Student: How does a nanobody grip a surface that mixes exposed aromatic rings with flexible, positively charged lysines? Ours faces such a patch on a bacterial polymerase beta nucleotidyltransferase domain-containing protein.

Target: MITDYERNVILQYAKKYNVSSVLLFGSSIEEEGANDIDLGVRGIEKKLFFKFYAELVKHLSKPVDLVDLSRKSLFNDIVEETGVRIYG

Starting nanobody: QVQLVESGGGLVQAGGSLRLSCAASGFTIRNSIVYWYRQAPGKEREWVAAIDSDGDSPRYADSVKGRFTISRDNAKNTVYLQMNSLKPEDTAVYYCNVLREDDDDDLYRYWGQGTQVTVSA

In silico complex, binder last:
Amino acid sequence: MITDYERNVILQYAKKYNVSSVLLFGSSIEEEGANDIDLGVRGIEKKLFFKFYAELVKHLSKPVDLVDLSRKSLFNDIVEETGVRIYG
Amino acid sequence: QVQLVESGGGLVQAGGSLRLSCAASGFTIRNSIVYWYRQAPGKEREWVAAIDSDGDSPRYADSVKGRFTISRDNAKNTVYLQMNSLKPEDTAVYYCNVLREDDDDDLYRYWGQGTQVTVSA
């Protein structure tokens, strides 16, 4: 699970970077005190993805794993099926 | 050819200091995010520190706050981990991990081979 502060940071920068949706996946969904923030995003321009990633790293106190869901892969299909939408 | 090489590990007494280096070749770290992780025998790899592309907001795991400092030197294409007040529980193999963007906006993640840090009581 993520804190209200972490959620607000993610949503603020998702809006700034015109992200269509954000999913929370992995241990971040159910584990209290999860060590990582695992996010999948959809609808972000390729050239903005690293900038968005860097903003999250700068402002969050946990390591961030950010995945662009616009690309097809088995891993991304799993994220889409198991993730919890937190934005969009 | 992209390569990350960690160095600076060794044997040190508790209370001592070490400075680890992560030197990159084949790309510039200027536009990268760099992490330090560590793994003790029989344990899962754990995050230690992160520094973004600007270097102005470094982040640390609670277990190392106030003792470790991550920094970058873009001119030398190197990231450092200054480890002070070392404890036996800091004993681990330390890895750097780099997330970078290439000229086509593709992202790549690289791991070094690690450097051993051993802290004796």

Tutor: It has to cover the nonpolar parts while leaving the charges either partnered or in water. Every structure and binding effect here is computed, not measured. Residues are numbered sequentially along each chain, without an antibody numbering scheme.

Student: Each design is built on the running best and compared with it. What does S53P, in the binder's CDR2, do to the starting sequence?

Tutor: The calculation strongly favors it, and it becomes the running best. Serine has no steady contact, whereas proline rests against the target's helical F50 and A54, and the binder's D52 now meets target K58. The ring probably supplies a compact nonpolar surface, and may also stiffen the loop.

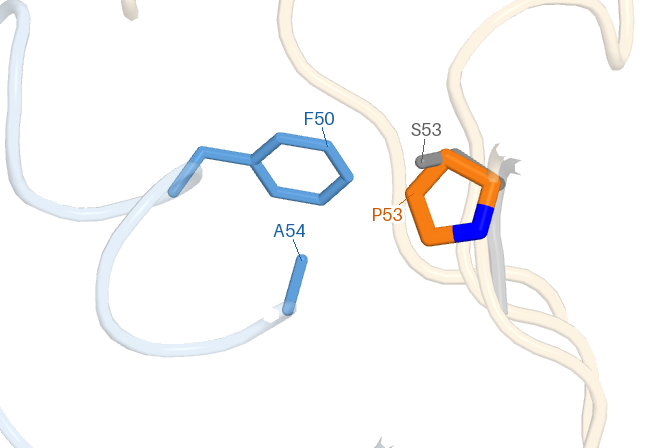
S53P beside target F50 and A54, with the old side chain in gray, the new one in orange and target residues in blue. The close-ups each come from a single predicted structure, whose polar contacts are dashed; some don't hold up in repeat predictions, and the text doesn't count them.

Student: What about D104E with L107I, both in CDR3?

Tutor: The pair is predicted to make little difference, so it is not kept. Glutamate preserves the backbone hydrogen bond from position 104 to target K46, and isoleucine covers target F49 and F50 as leucine does. The binder's Y35 picks up contacts with target P63 and V64, without evident benefit.

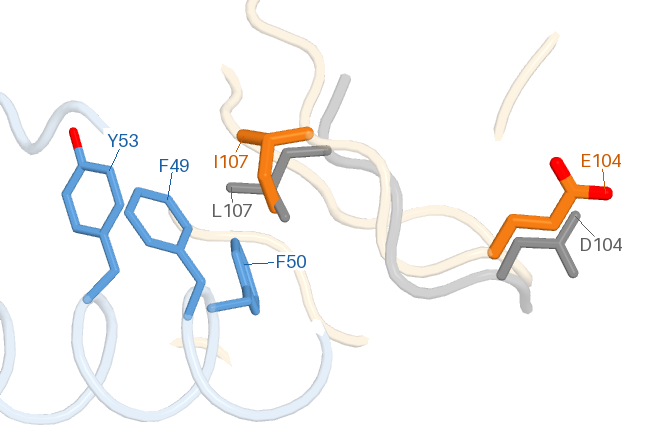
L107I and D104E, shown with target F49, F50 and Y53.

Student: And D104G alone?

Tutor: That is expected to hurt. The backbone bond to target K46 disappears, and glycine only grazes target K47. The binder's D105 trades its packing on both lysines for a salt bridge to K46, while its L99 leaves target F50. Glycine's flexibility may loosen the loop.

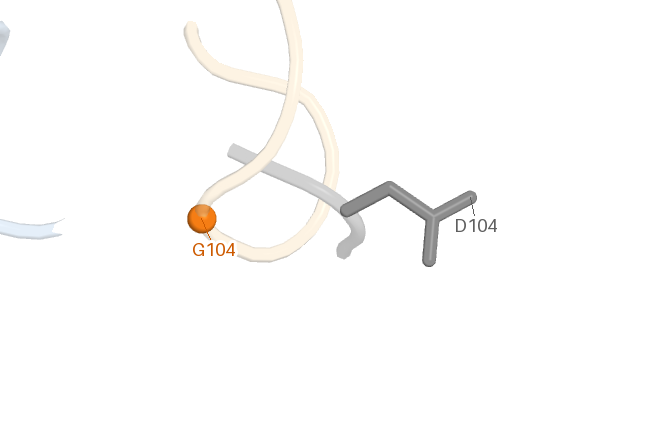
D104G, with the old binder laid onto the new pose and no target residue near enough to draw.

Student: How does P53F fare together with R109M in CDR3?

Tutor: They are predicted to destabilize the complex severely, and no reliable pose emerges. Phenylalanine brings bulk where proline meets target F50 and A54, and methionine cannot reproduce arginine's hydrogen bond to target Y53. This design cannot separate the two effects.

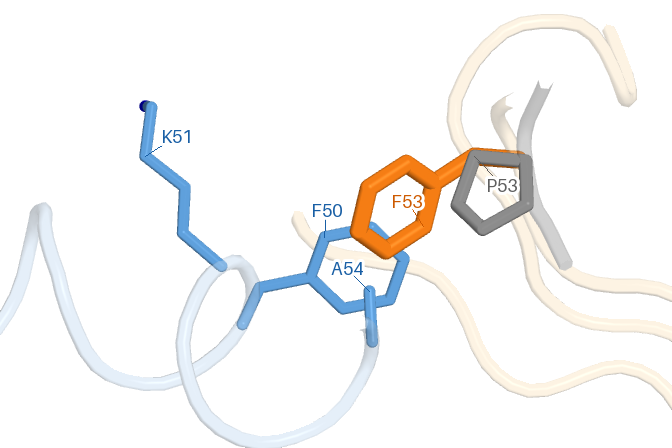
P53F laid onto the earlier design's pose, near target F50, K51 and A54.

Student: What happens with Y35V, in CDR1?

Tutor: The calculation is essentially indifferent, and tyrosine stays. Its ring only brushes target Y53, V57 and V64, while valine settles against V57. Nearby contacts reshuffle: the binder's Y37 reaches target P63 as its W47 lets go, and its P53 loses target A54. Gains and losses seem to cancel.

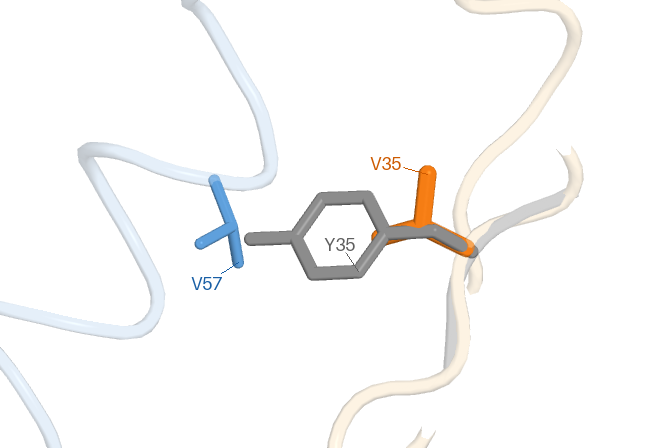
Y35V beside target V57, with the old binder laid onto the new pose.

Student: Suppose I33Y, in CDR1, is combined with L107I.

Tutor: That design is heavily disfavored by the calculation, with no dependable placement on the target. The binder's I33 normally nestles among target F50, Y53, A54 and V57, where tyrosine may be too large. Since L107I appears earlier in a neutral pair, suspicion falls on I33Y, though it is not isolated.

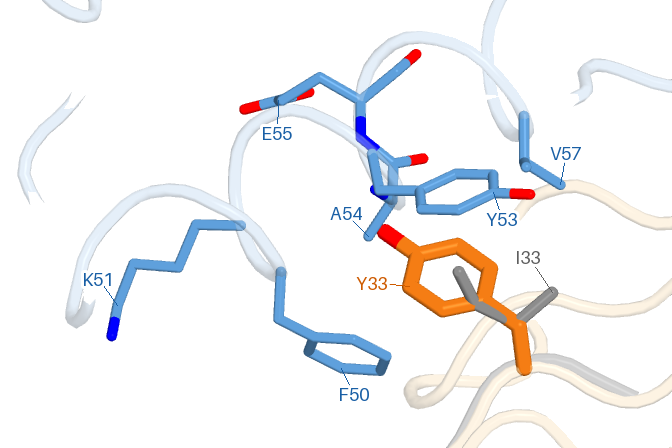
I33Y laid onto the earlier design's pose, among target residues including F50, Y53, A54 and V57.

Student: What does D54Y do in CDR2?

Tutor: It is predicted to destabilize the complex. Aspartate forms a salt bridge with target K58, and tyrosine finds no lasting contact in exchange. The negative charge appears to be what this spot uses.

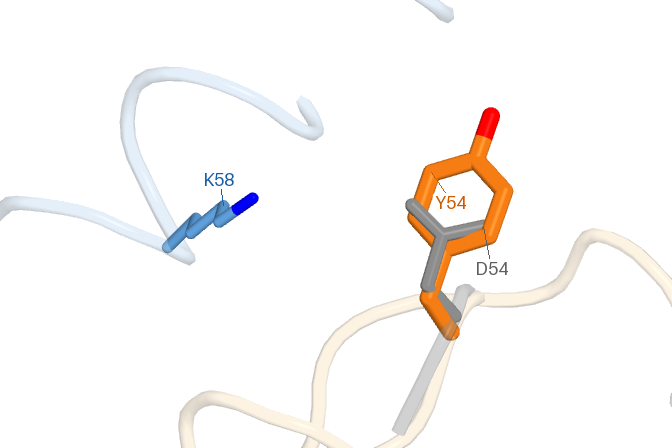
D54Y near target K58.

Student: How about D56K in CDR2, with E101D in CDR3?

Tutor: Expect them to hurt badly; the model offers no trustworthy pose. The binder's D56 also pairs with target K58, so lysine would turn attraction into repulsion. Shortening E101 could meanwhile weaken its packing on target F50. Either or both may be responsible.

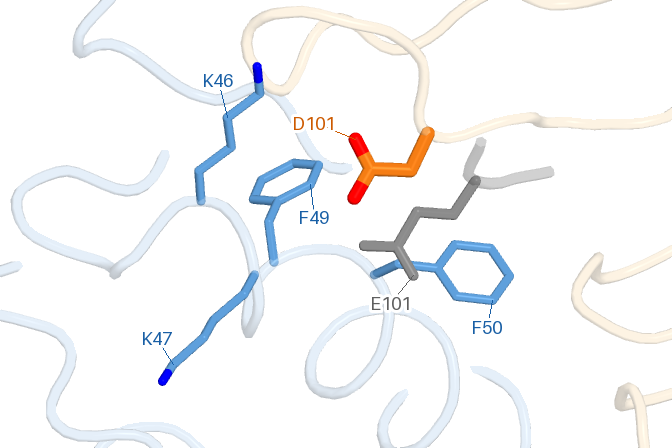
E101D laid onto the earlier design's pose, with target K46, K47, F49 and F50.

Student: What is the outcome for Y35A?

Tutor: The calculation disfavors it. Alanine loses even the light touch that tyrosine has on target Y53, V57 and V64. Since valine is tolerated, the position seems to need some nonpolar volume, but not necessarily a ring.

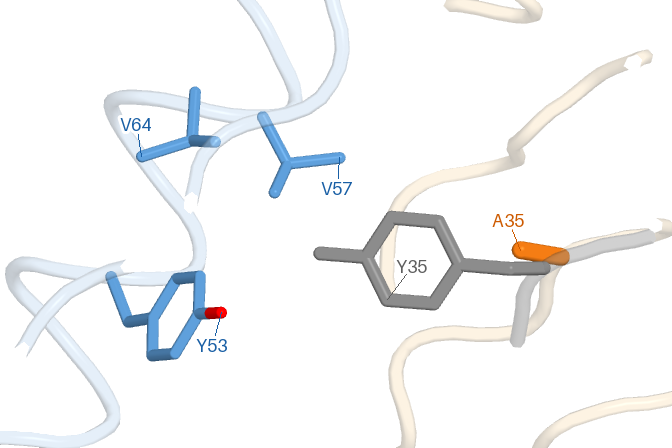
Y35A with target Y53, V57 and V64.

Student: And S32M in CDR1, alongside S57T in CDR2?

Tutor: A large destabilization is predicted, and the pose becomes uncertain. The binder's S32 just skims target F50, and its S57 lies against target K58. Both replacements add bulk, so crowding is conceivable, but these contacts do not really explain so large an effect.

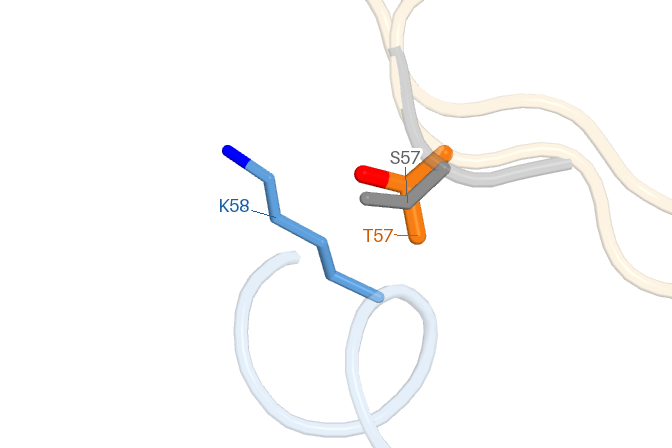
S57T laid onto the earlier design's pose, next to target K58.

Student: What about I33R?

Tutor: On its own it is expected to hurt greatly, again leaving no credible pose. It would put a long, charged side chain into the nonpolar patch of target F50, Y53, A54 and V57. Together with the tyrosine design, this suggests that the spot prefers a compact hydrophobic residue.

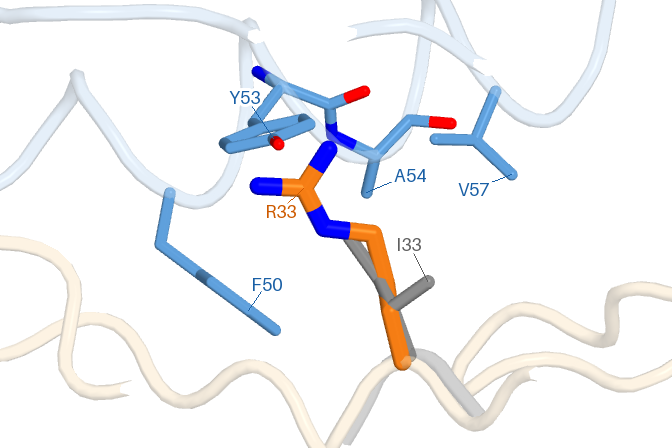
I33R laid onto the earlier design's pose, facing target F50, Y53, A54 and V57.

Student: How do D54F and R59Y, both in CDR2, turn out?

Tutor: The calculation strongly disfavors them, and the nanobody docks differently. Originally, aspartate pairs with target K58, while arginine hydrogen-bonds to that lysine's backbone and leans on target H59. Now phenylalanine lies on target L74 and F75, and tyrosine on target I78 and T82. These new nonpolar contacts apparently fail to make up for the original arrangement.

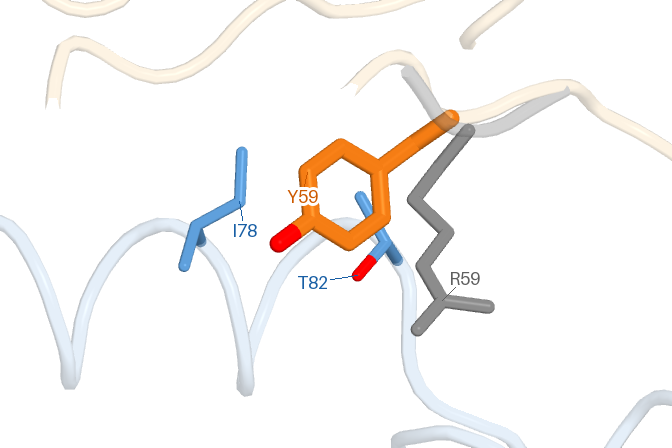
R59Y with target I78 and T82, the old binder laid onto the new pose.

Student: What comes of E101L with L107Y in CDR3?

Tutor: They are predicted to destabilize the complex substantially. Leucine at 101 still touches target F50, but tyrosine at 107 keeps only target F49 and gives up F50. The binder's Y35 gains target P63 and V64, to no avail. A poorer fit at 107 is plausible, though losing the charge at 101 could also matter.

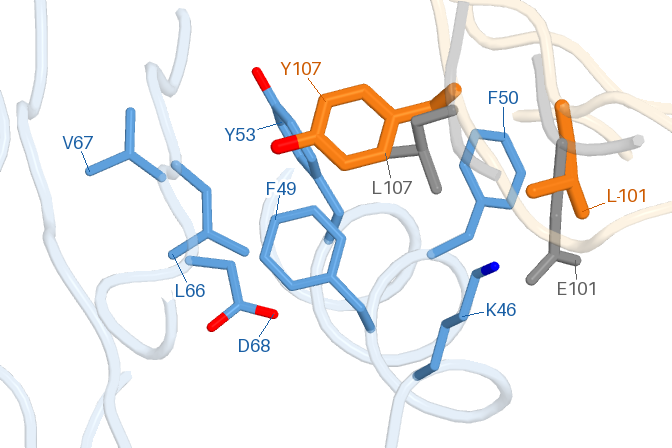
L107Y and E101L among target residues including K46, F49, F50 and Y53.

Student: And G55D in CDR2, with D105Y in CDR3?

Tutor: This pair is expected to help, and both enter the running best. Position 55 has no steady contact before or after. Tyrosine at 105 lies along target K46 and K47, as aspartate does, but may cover their hydrocarbon stems better. The binder's Y35 also gains target P63, while its R59 leaves target H59. Neither replacement can be credited alone.

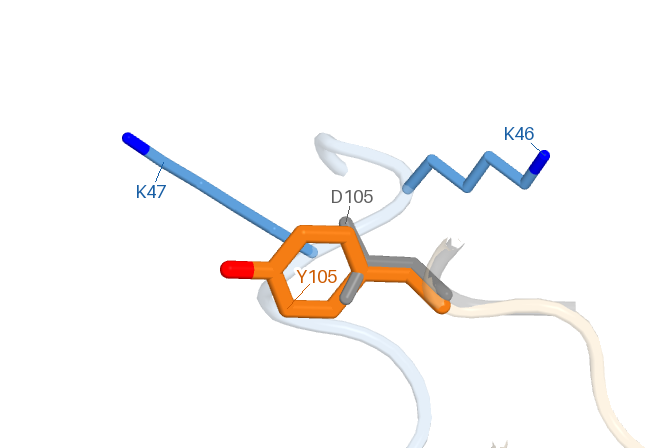
D105Y beside target K46 and K47.

Student: What does P53F do by itself on that background?

Tutor: It is disfavored by the calculation. Phenylalanine still contacts target F50 and A54, but the binder's D56 loses its salt bridge to target K58, and its Y35 loses target P63. The larger ring, or the loss of proline's rigidity, may shift the neighbors.

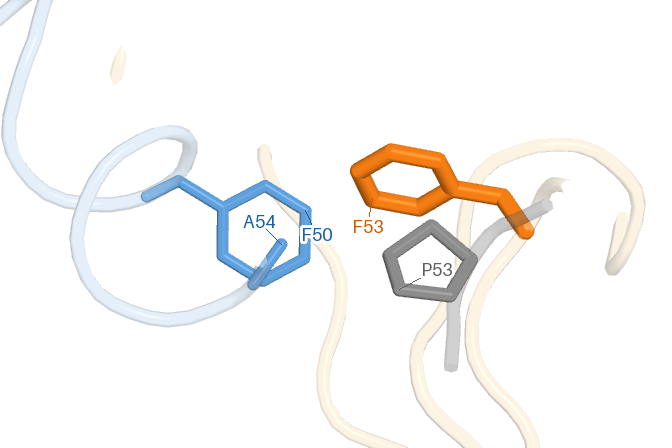
P53F against target F50 and A54.

Student: How does L99I with D104S fare in CDR3?

Tutor: Together they are predicted to stabilize the complex, giving a new running best. Isoleucine keeps target Y53 but releases F50, and serine retains the backbone bond to target K46. Elsewhere, the binder's R109 gains a salt bridge to target D65, its W47 meets target S61, and its R59 regains target H59 while losing a backbone bond to L60. The binder's I33 slips off target A54. The benefit may come from this resettling, and cannot be assigned to one replacement.

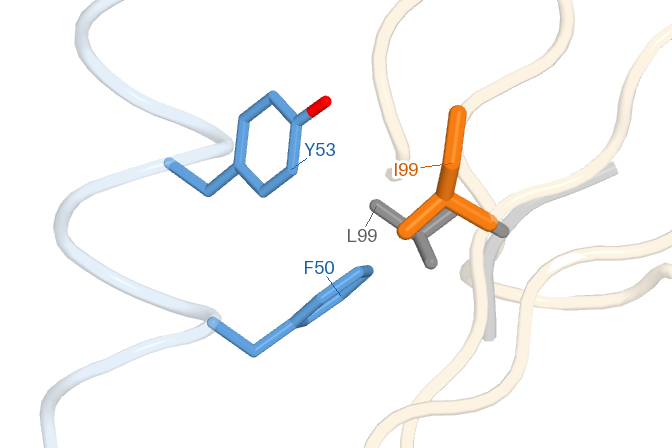
L99I with target F50 and Y53.

Student: What about P53A, paired with R100D in CDR3?

Tutor: That combination is expected to hurt considerably. Alanine holds target F50 but loses A54, while position 100 hardly reaches F50 with either residue. Around target K58, the binder's D55 gains a salt bridge, but its D56 loses one and its D54 loses packing. Removing proline may reshape CDR2, although the charge reversal could contribute.

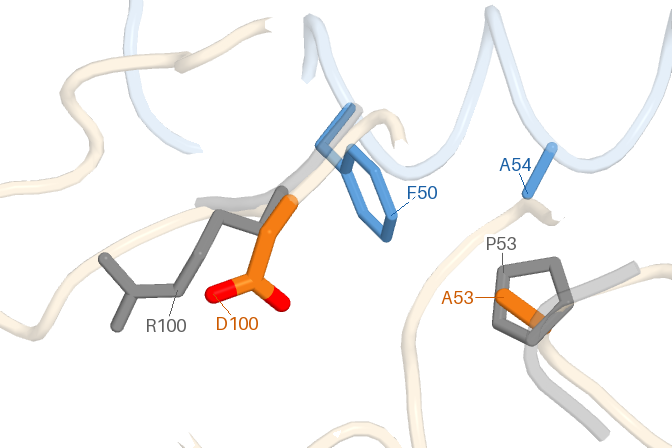
P53A and R100D near target F50 and A54.

Student: Which design comes out best overall?

Tutor: The one carrying S53P, G55D, L99I, D104S and D105Y. The calculation favors it strongly over the start, and its interface is modelled with confidence.

Final nanobody: QVQLVESGGGLVQAGGSLRLSCAASGFTIRNSIVYWYRQAPGKEREWVAAIDPDDDSPRYADSVKGRFTISRDNAKNTVYLQMNSLKPEDTAVYYCNVIREDDSYDLYRYWGQGTQVTVSA

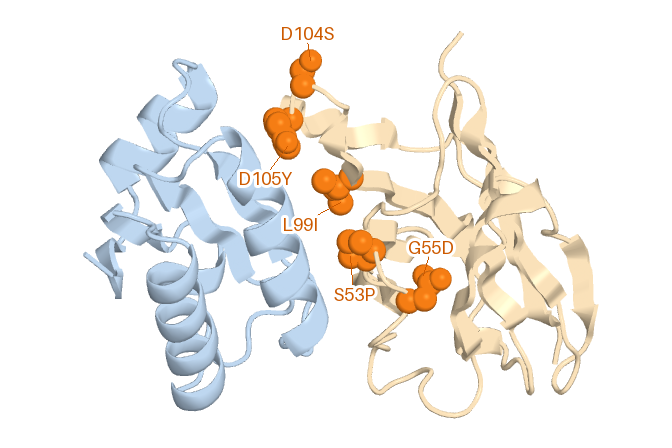
The whole final complex, with the target in pale blue, the binder in pale orange and side chains that differ from the start as orange spheres.

Student: So what does this target want from a binder?

Tutor: The predictions favor compact nonpolar side chains over the target's F49, F50, Y53, A54 and V57. On the binder, that means isoleucine at 33, proline at 53, and leucine or isoleucine at 99 and 107. Position 35 needs more bulk than alanine, and the framework's W47 covers target S61 and P63.

Around that core, they favor polar partners. The binder's D54 and D56 pair with target K58, and its R59 bonds to that residue's backbone. Target K46 takes a salt bridge from binder D106 and a backbone bond from position 104, where aspartate, glutamate and serine all serve, with binder Y105 alongside. The binder's R109 reaches target Y53, D65 and L66.

The predictions argue against arginine at 33, phenylalanine at 53, glycine at 104 and giving up the acids facing target K58. On evidence from paired replacements only, they also discourage tyrosine at 33 or 107.